Let's begin with the starting design, a helical minibinder of 72 residues, and its target, tubulin-specific chaperone A.

Here is the target: MVLVSKSSTLASDLNRNLKVKIDSLKRLEKDYKYYQKELEEQKNTVQQFKNDSTKDEYDVKKQVEILDENKTMIIDTVKRLTDSVNILTDFLDDNQDKTESLEQYNEALELVERLYSEYLDGN

And here is the binder: SRDEIIRKIKEFKAIGAELVKNNDPELLERLESLLEEIEEAVKDEDPELREFVAQHLRPFLKWARMRIRRSQ

Backbone model:
Amino acid sequence: MVLVSKSSTLASDLNRNLKVKIDSLKRLEKDYKYYQKELEEQKNTVQQFKNDSTKDEYDVKKQVEILDENKTMIIDTVKRLTDSVNILTDFLDDNQDKTESLEQYNEALELVERLYSEYLDGN
Amino acid sequence: SRDEIIRKIKEFKAIGAELVKNNDPELLERLESLLEEIEEAVKDEDPELREFVAQHLRPFLKWARMRIRRSQ
Repeated sequence: MVLVSKSSTLASDLNRNLKVKIDSLKRLEKDYKYYQKELEEQKNTVQQFKNDSTKDEYDVKKQVEILDENKTMIIDTVKRLTDSVNILTDFLDDNQDKTESLEQYNEALELVERLYSEYLDGN
Repeated sequence: SRDEIIRKIKEFKAIGAELVKNNDPELLERLESLLEEIEEAVKDEDPELREFVAQHLRPFLKWARMRIRRSQ
């Protein structure tokens, strides 16, 4: 009885840690997609202001500044995403004999694969 | 030279993309050998290139080993 409880507690701890890392990575991926969408929308806004005869040079400059801020957010989010993917990969690797049996193991591998595939395509 | 390192990195990415598609242990072996060459070559390069290799290529290989092991 107690031995089964102790074994279940260890697996529960690993499963909880894995879930936290998966959830964190998914949130960062969602943020990245959100900032990409914002970047594209801001590119369009800059173009619209440039073509709008009611907007002066200062109006356009303000929109370009917002565009530059959007680019900074994407760079920061990519750094955080890279760190998070690598942390999850290290967690899976460091505990592989135990993590292979966890409920979310395949989900974690698929998530990491998707994100690493972006490196192969973009960099 | 730096150009040679960049060419090896591009080769690594191409082999990696193929491994994602077919889980071939031979591709994993080629990636391991190529990454060792890249890591040795970047020792004398600037810190940014060394950091790129450590942050992106080594972790991909860790994942690839796990995936191949599971498919065995």

Every structure and binding outcome here is a model's prediction, with nothing measured in an assay.

The binder lays its third helix against a helical face of the target. In the middle, its Pro59, Phe60 and Trp63 gather around the target's Tyr116, while its Lys62, Arg67 and Arg69 form salt bridges with the target's Asp90, Glu113 and Glu100. Mutations are always in the binder, and residues numbered above 72 always belong to the target. We compare each mutant with the best design so far, the parent sequence.

## F60Y/K62H

With F60Y/K62H, computed binding goes down sharply. In the parent sequence, Phe60 rests against the target's Tyr116 and Leu120, and Lys62 pairs with Asp90. Tyrosine brings a hydroxyl to a greasy contact, and histidine is shorter than lysine and mostly neutral. Either could hurt, but the model cannot place this mutant reliably.

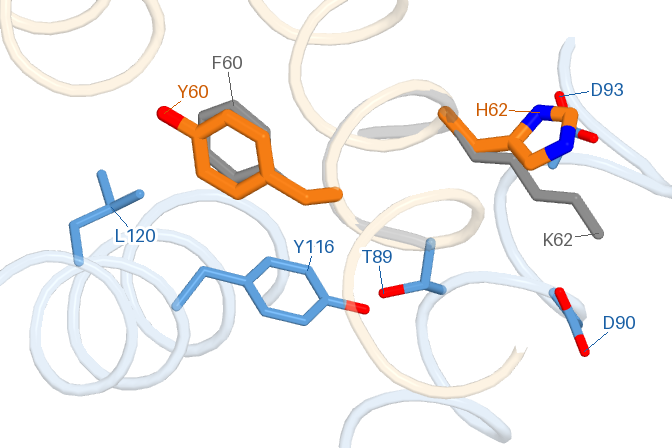
F60Y/K62H overlaid on the parent pose, with old side chains gray, new ones orange and target residues, including Asp90, Tyr116 and Leu120, blue. Here and below, any dashes link polar atoms that lie close in one sampled model; the description keeps to bonds found in a majority of the models.

## F60W/W63K

F60W/W63K underperforms badly in silico. It enlarges the ring at position 60 and puts a charge where Trp63 covered the target's Val112, Glu113 and Tyr116. No dependable complex emerges, so crowding and a buried charge are only possible explanations.

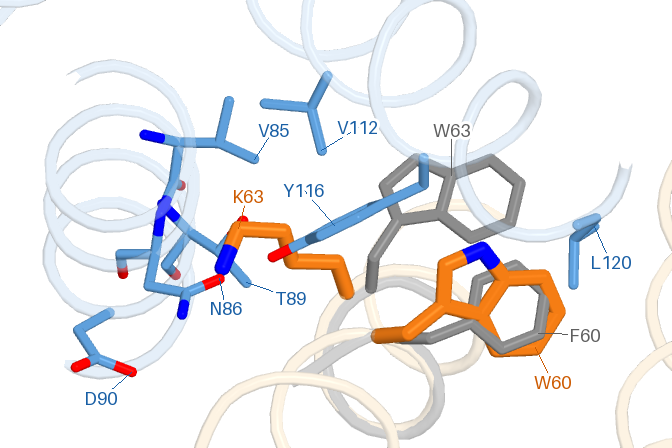
F60W/W63K overlaid on the parent pose, near target Val112, Tyr116 and Leu120.

## W63V/R67K

W63V/R67K comes out ahead in the prediction. Valine keeps the tryptophan's partners on the target and adds Thr89. Lys67 preserves the salt bridge to Glu113 and also lies against that residue. A compact hydrophobic side chain may let the helices settle together, though we can't divide the credit. Both mutations enter the parent sequence.

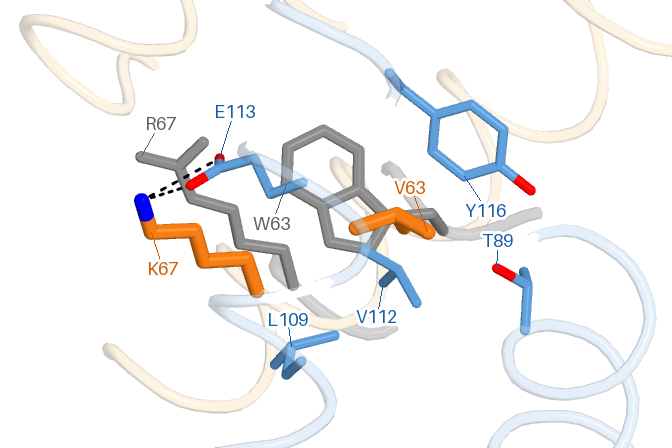
W63V/R67K among target Thr89, Val112, Glu113 and Tyr116.

## F60M/R70H

F60M/R70H leaves computed binding about level. Methionine holds the target's Tyr116 but lets go of Leu120, while histidine keeps Tyr105 and Asn106 but loses a hydrogen bond to the Glu100 backbone. Elsewhere, the binder's Lys13 and Phe52 reach Asp121, and Val63 leaves Thr89. These shifts may cancel, and the parent sequence stays.

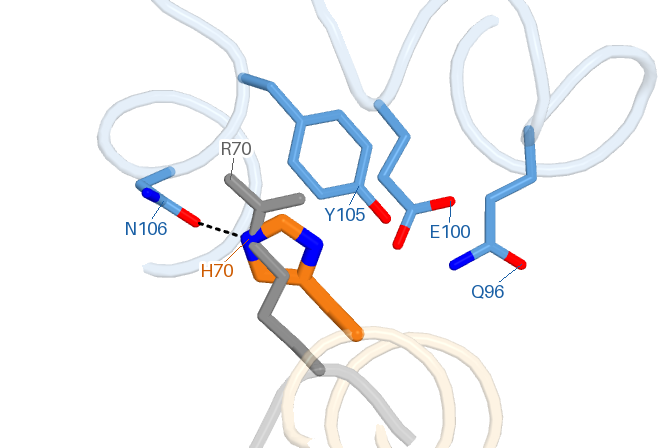
R70H beside target Glu100, Tyr105 and Asn106.

## M66F

The M66F mutant is less likely to bind, by the model. Met66 fits against the target's Leu92, Asp93 and Leu109, and phenylalanine misses Leu92. Nearby, the binder's Arg69 and Arg70 also give up contacts, although its Phe12 gains Leu120. A rigid ring probably fits this spot less well than a flexible chain.

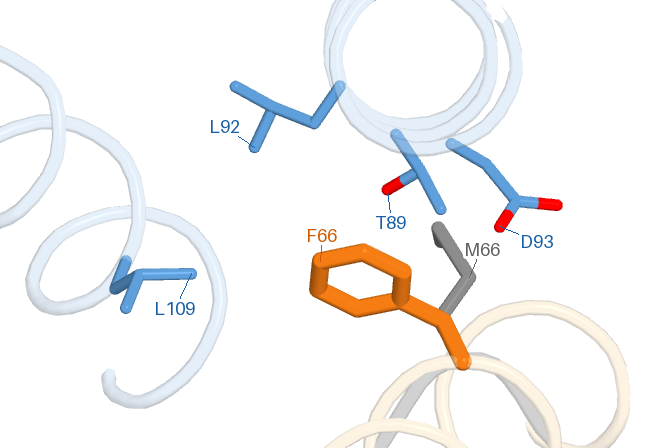
M66F, with the old binder overlaid on the new pose, near target Leu92, Asp93 and Leu109.

## F60E/K62Y

Computed binding drops steeply with F60E/K62Y. We get no trustworthy arrangement, so we reason from the old contacts. Glutamate would put a negative charge against the target's Tyr116 and Leu120, and tyrosine cannot replace lysine's salt bridge to Asp90.

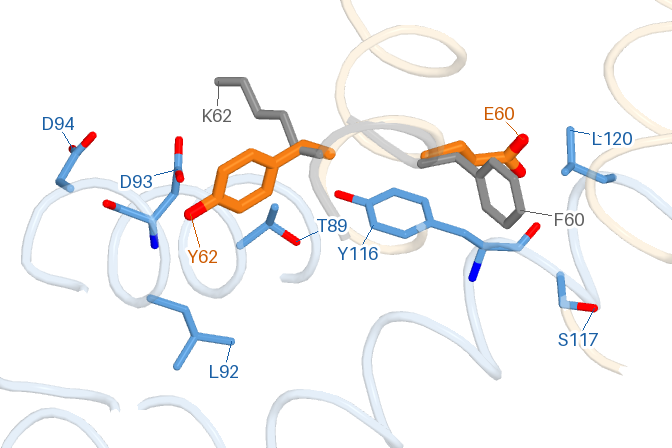
F60E/K62Y overlaid on the parent pose, near target Thr89, Asp93, Tyr116 and Leu120.

## K13N

K13N ties with the parent sequence in silico and is not kept. On the binder's first helix, Lys13 touches the target's Leu120 and hydrogen bonds to the Asn123 backbone. Asparagine keeps only Leu120, so that bond appears dispensable.

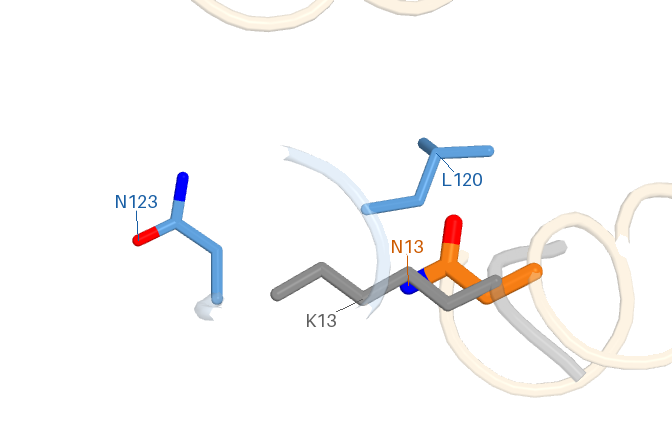
K13N beside target Leu120 and Asn123.

## Q55K

Q55K outperforms the parent sequence in silico. Gln55, on the third helix, hydrogen bonds to the target's Asn86. Lysine gives up the side-chain bond and keeps the backbone one, while leaning on Thr82 and forming a salt bridge with Asp83. Here we can credit a single mutation, and the new charge pair is a plausible reason. We carry Lys55 forward.

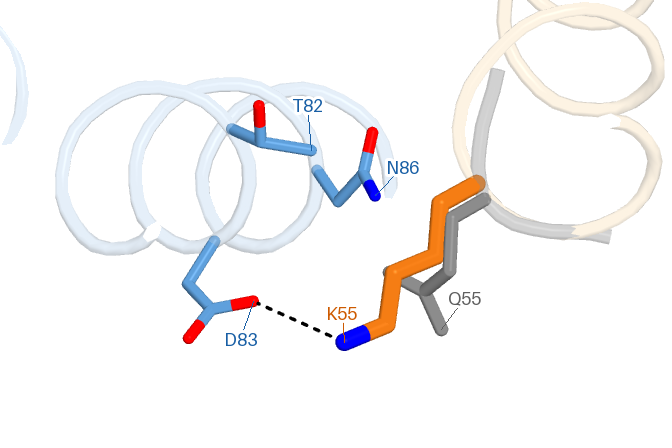
Q55K with target Thr82, Asp83 and Asn86.

## R69H/R70E

R69H/R70E makes little difference to the prediction. His69 hydrogen bonds to the target's Glu100 in place of Gln96, and Glu70 keeps Asn106 but leaves Tyr105. The binder's Lys67 gains a salt bridge with Glu110. This end of the helix seems to tolerate even a charge reversal, but the arginines stay.

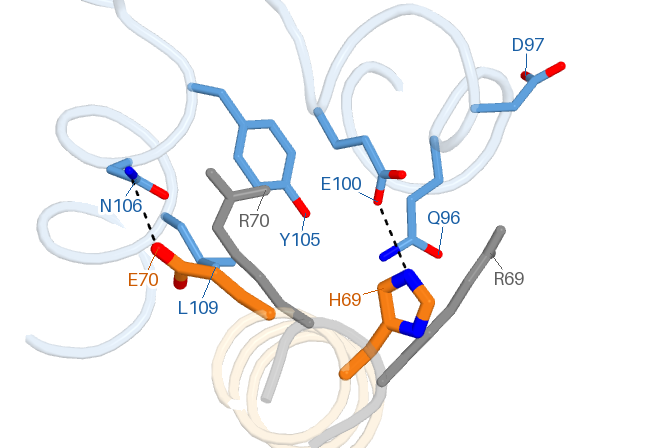
R69H/R70E near target Gln96, Glu100, Tyr105 and Asn106.

## K10R

With K10R, computed binding holds steady. Neither lysine nor arginine keeps a lasting contact with the target from this spot on the first helix, and we stay with lysine.

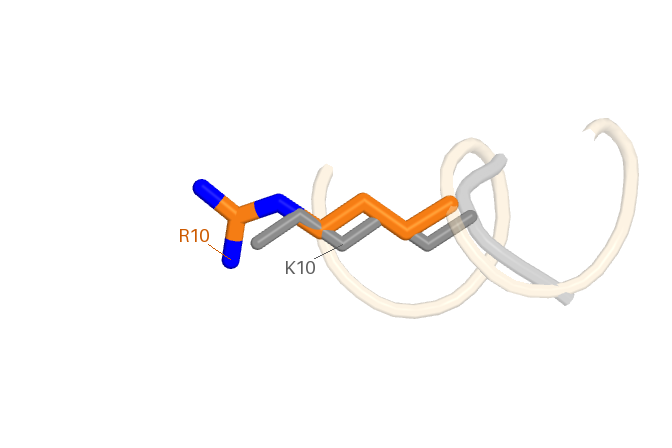
K10R, with no target residue close enough to draw.

## K55H/R70S

K55H/R70S comes out roughly even and is set aside. Histidine retains the backbone bond to the target's Asn86 but loses Thr82 and Asp83. Serine trades arginine's contacts for a hydrogen bond to Tyr105. Notice that the Asp83 salt bridge disappears at no clear cost. Either serine compensates, or that bridge is not the whole explanation for Q55K.

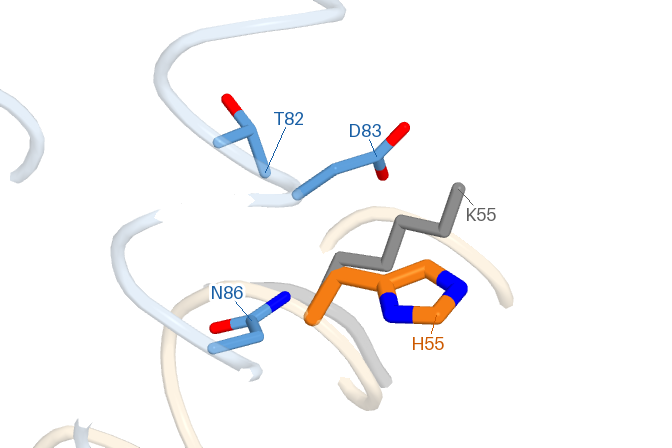
K55H with target Thr82, Asp83 and Asn86.

## F60M/K62Y

F60M/K62Y falls far behind in the prediction, and its placement on the target is uncertain. Remember that F60M is tolerated alongside R70H. That points toward K62Y, which removes a lysine resting on the target's Thr89 and paired with Asp90. This remains an inference, since the backgrounds differ and K62Y has not been tested alone.

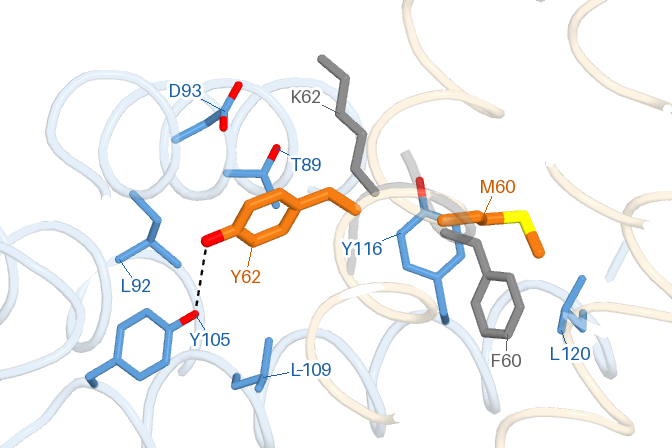
F60M/K62Y near target Thr89, Asp93, Tyr116 and Leu120.

## H56V/L57A

Computed binding goes up with H56V/L57A. His56 sits against the target's Thr82 and Tyr119, whereas valine meets Tyr119 and Leu120, a more hydrophobic pair. Leu57 only grazes Leu120, and alanine makes no stable contact. The binder's Phe52 now reaches Leu120 too, while Lys55 leaves Thr82 and Pro59 leaves Asn86. Better nonpolar packing around Leu120 may explain the gain, though neither mutation is isolated. Both join the parent sequence.

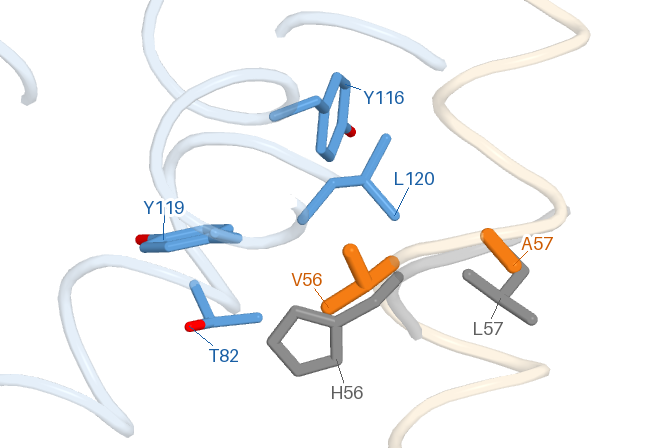
H56V/L57A among target Thr82, Tyr119 and Leu120.

## K13R/R70Q

By the model, K13R/R70Q is about as likely to bind as the parent sequence, which we keep. Arg13 adds a hydrogen bond to the target's Leu120 backbone, and Gln70 holds Asn106 but loses Tyr105. The binder's Lys67 again finds Glu110, with no evident net benefit.

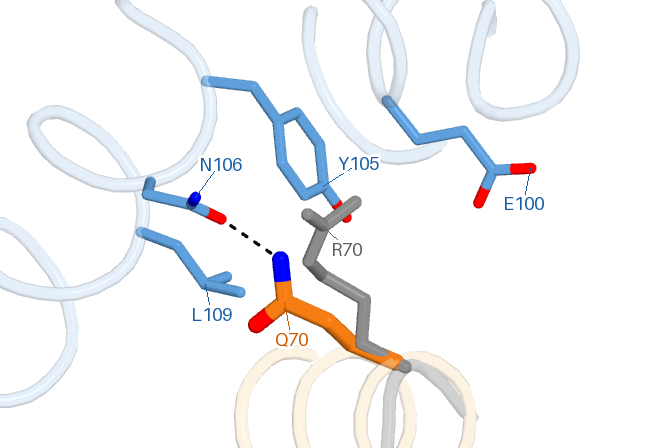
R70Q beside target Tyr105 and Asn106.

## V20I

V20I performs much like the parent sequence in silico. Both side chains reach from the first helix to the target's Glu113. The binder's Lys55 regains Thr82 while its Arg69 loses the Glu100 salt bridge. The extra carbon seems to add little, and valine stays.

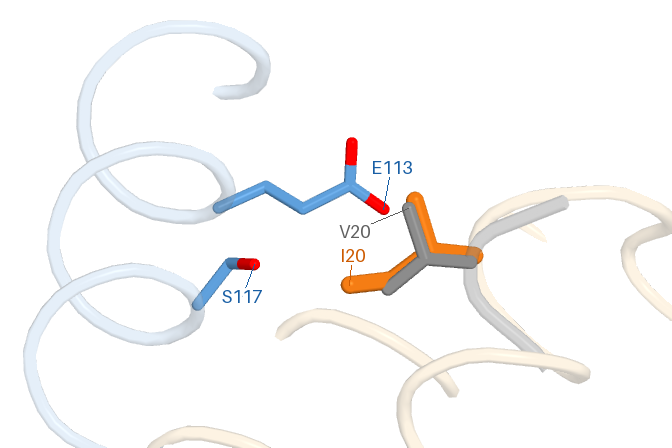
V20I near target Glu113 and Ser117.

## D44G

D44G leaves the prediction essentially unchanged and is not carried forward. This is a binder loop position, where neither aspartate nor glycine consistently meets the target.

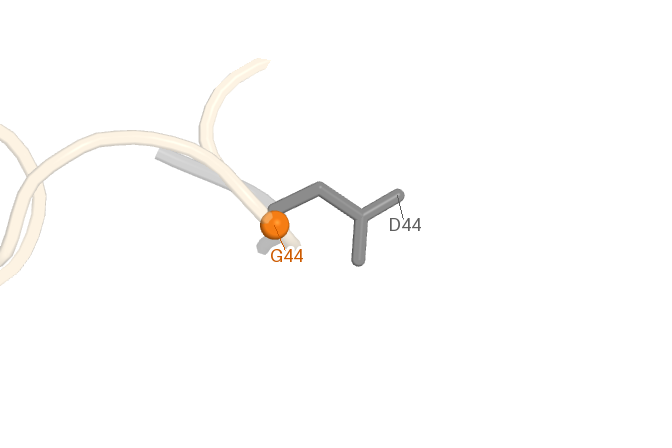
D44G, with no target residue close enough to draw.

## P59F/K67I

P59F/K67I is far less likely to bind, by the model. Pro59 nestles against the target's Tyr116, where phenylalanine may be too bulky, and isoleucine cannot keep lysine's salt bridge with Glu113. Lacking a reliable complex or single mutants, we can't say which matters more.

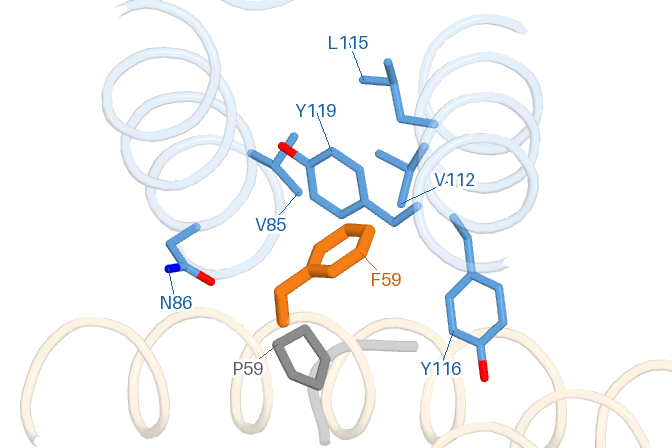
P59F near target Asn86, Tyr116 and Tyr119.

## L19F

For L19F, computed binding hardly moves, so leucine stays. Leu19, on the first helix, has no regular partner on the target, and phenylalanine merely brushes Glu113. Elsewhere, the binder's Pro59 recovers Asn86 as its Met66 loses Gln96.

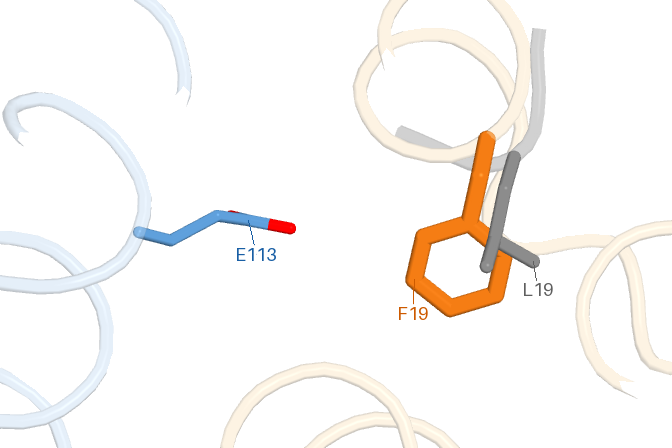
L19F beside target Glu113.

## What this target wants

The best design carries Q55K/H56V/L57A/W63V/R67K. It comes out far ahead of the start in the prediction, with a confidently modelled interface.

Here is its sequence: SRDEIIRKIKEFKAIGAELVKNNDPELLERLESLLEEIEEAVKDEDPELREFVAKVARPFLKVARMKIRRSQ

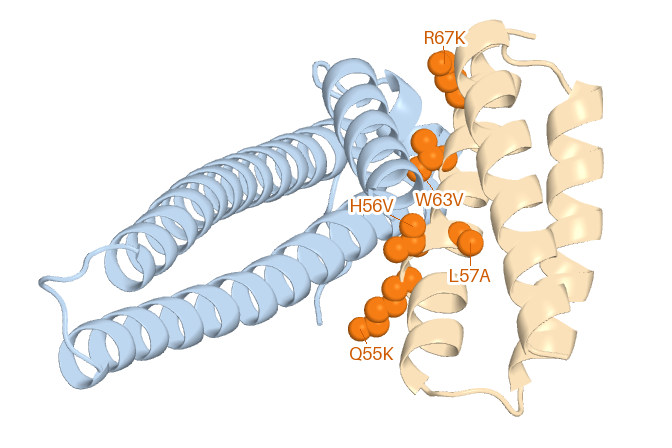
The final complex, with the target pale blue, the binder pale orange and side chains changed from the start as orange spheres.

The predictions favor a helix with a hydrophobic strip along the target. Compact side chains at binder positions 56, 59 and 63, together with Phe60, cover the target's Val112, Tyr116, Tyr119 and Leu120. A flexible Met66 extends that strip to Leu92 and Leu109.

Alongside it, they favor lysines at binder positions 55, 62 and 67, facing the target's Asp83, Asp90 and Glu113. Binder positions 13, 69 and 70 accept other polar side chains, and the single mutations away from the interface change little.

The predictions argue against phenylalanine at binder position 66. They also warn against charge at 60 or 63, bulk at 59, and losing the positive charge at 62 or 67, although those warnings all rest on paired mutations.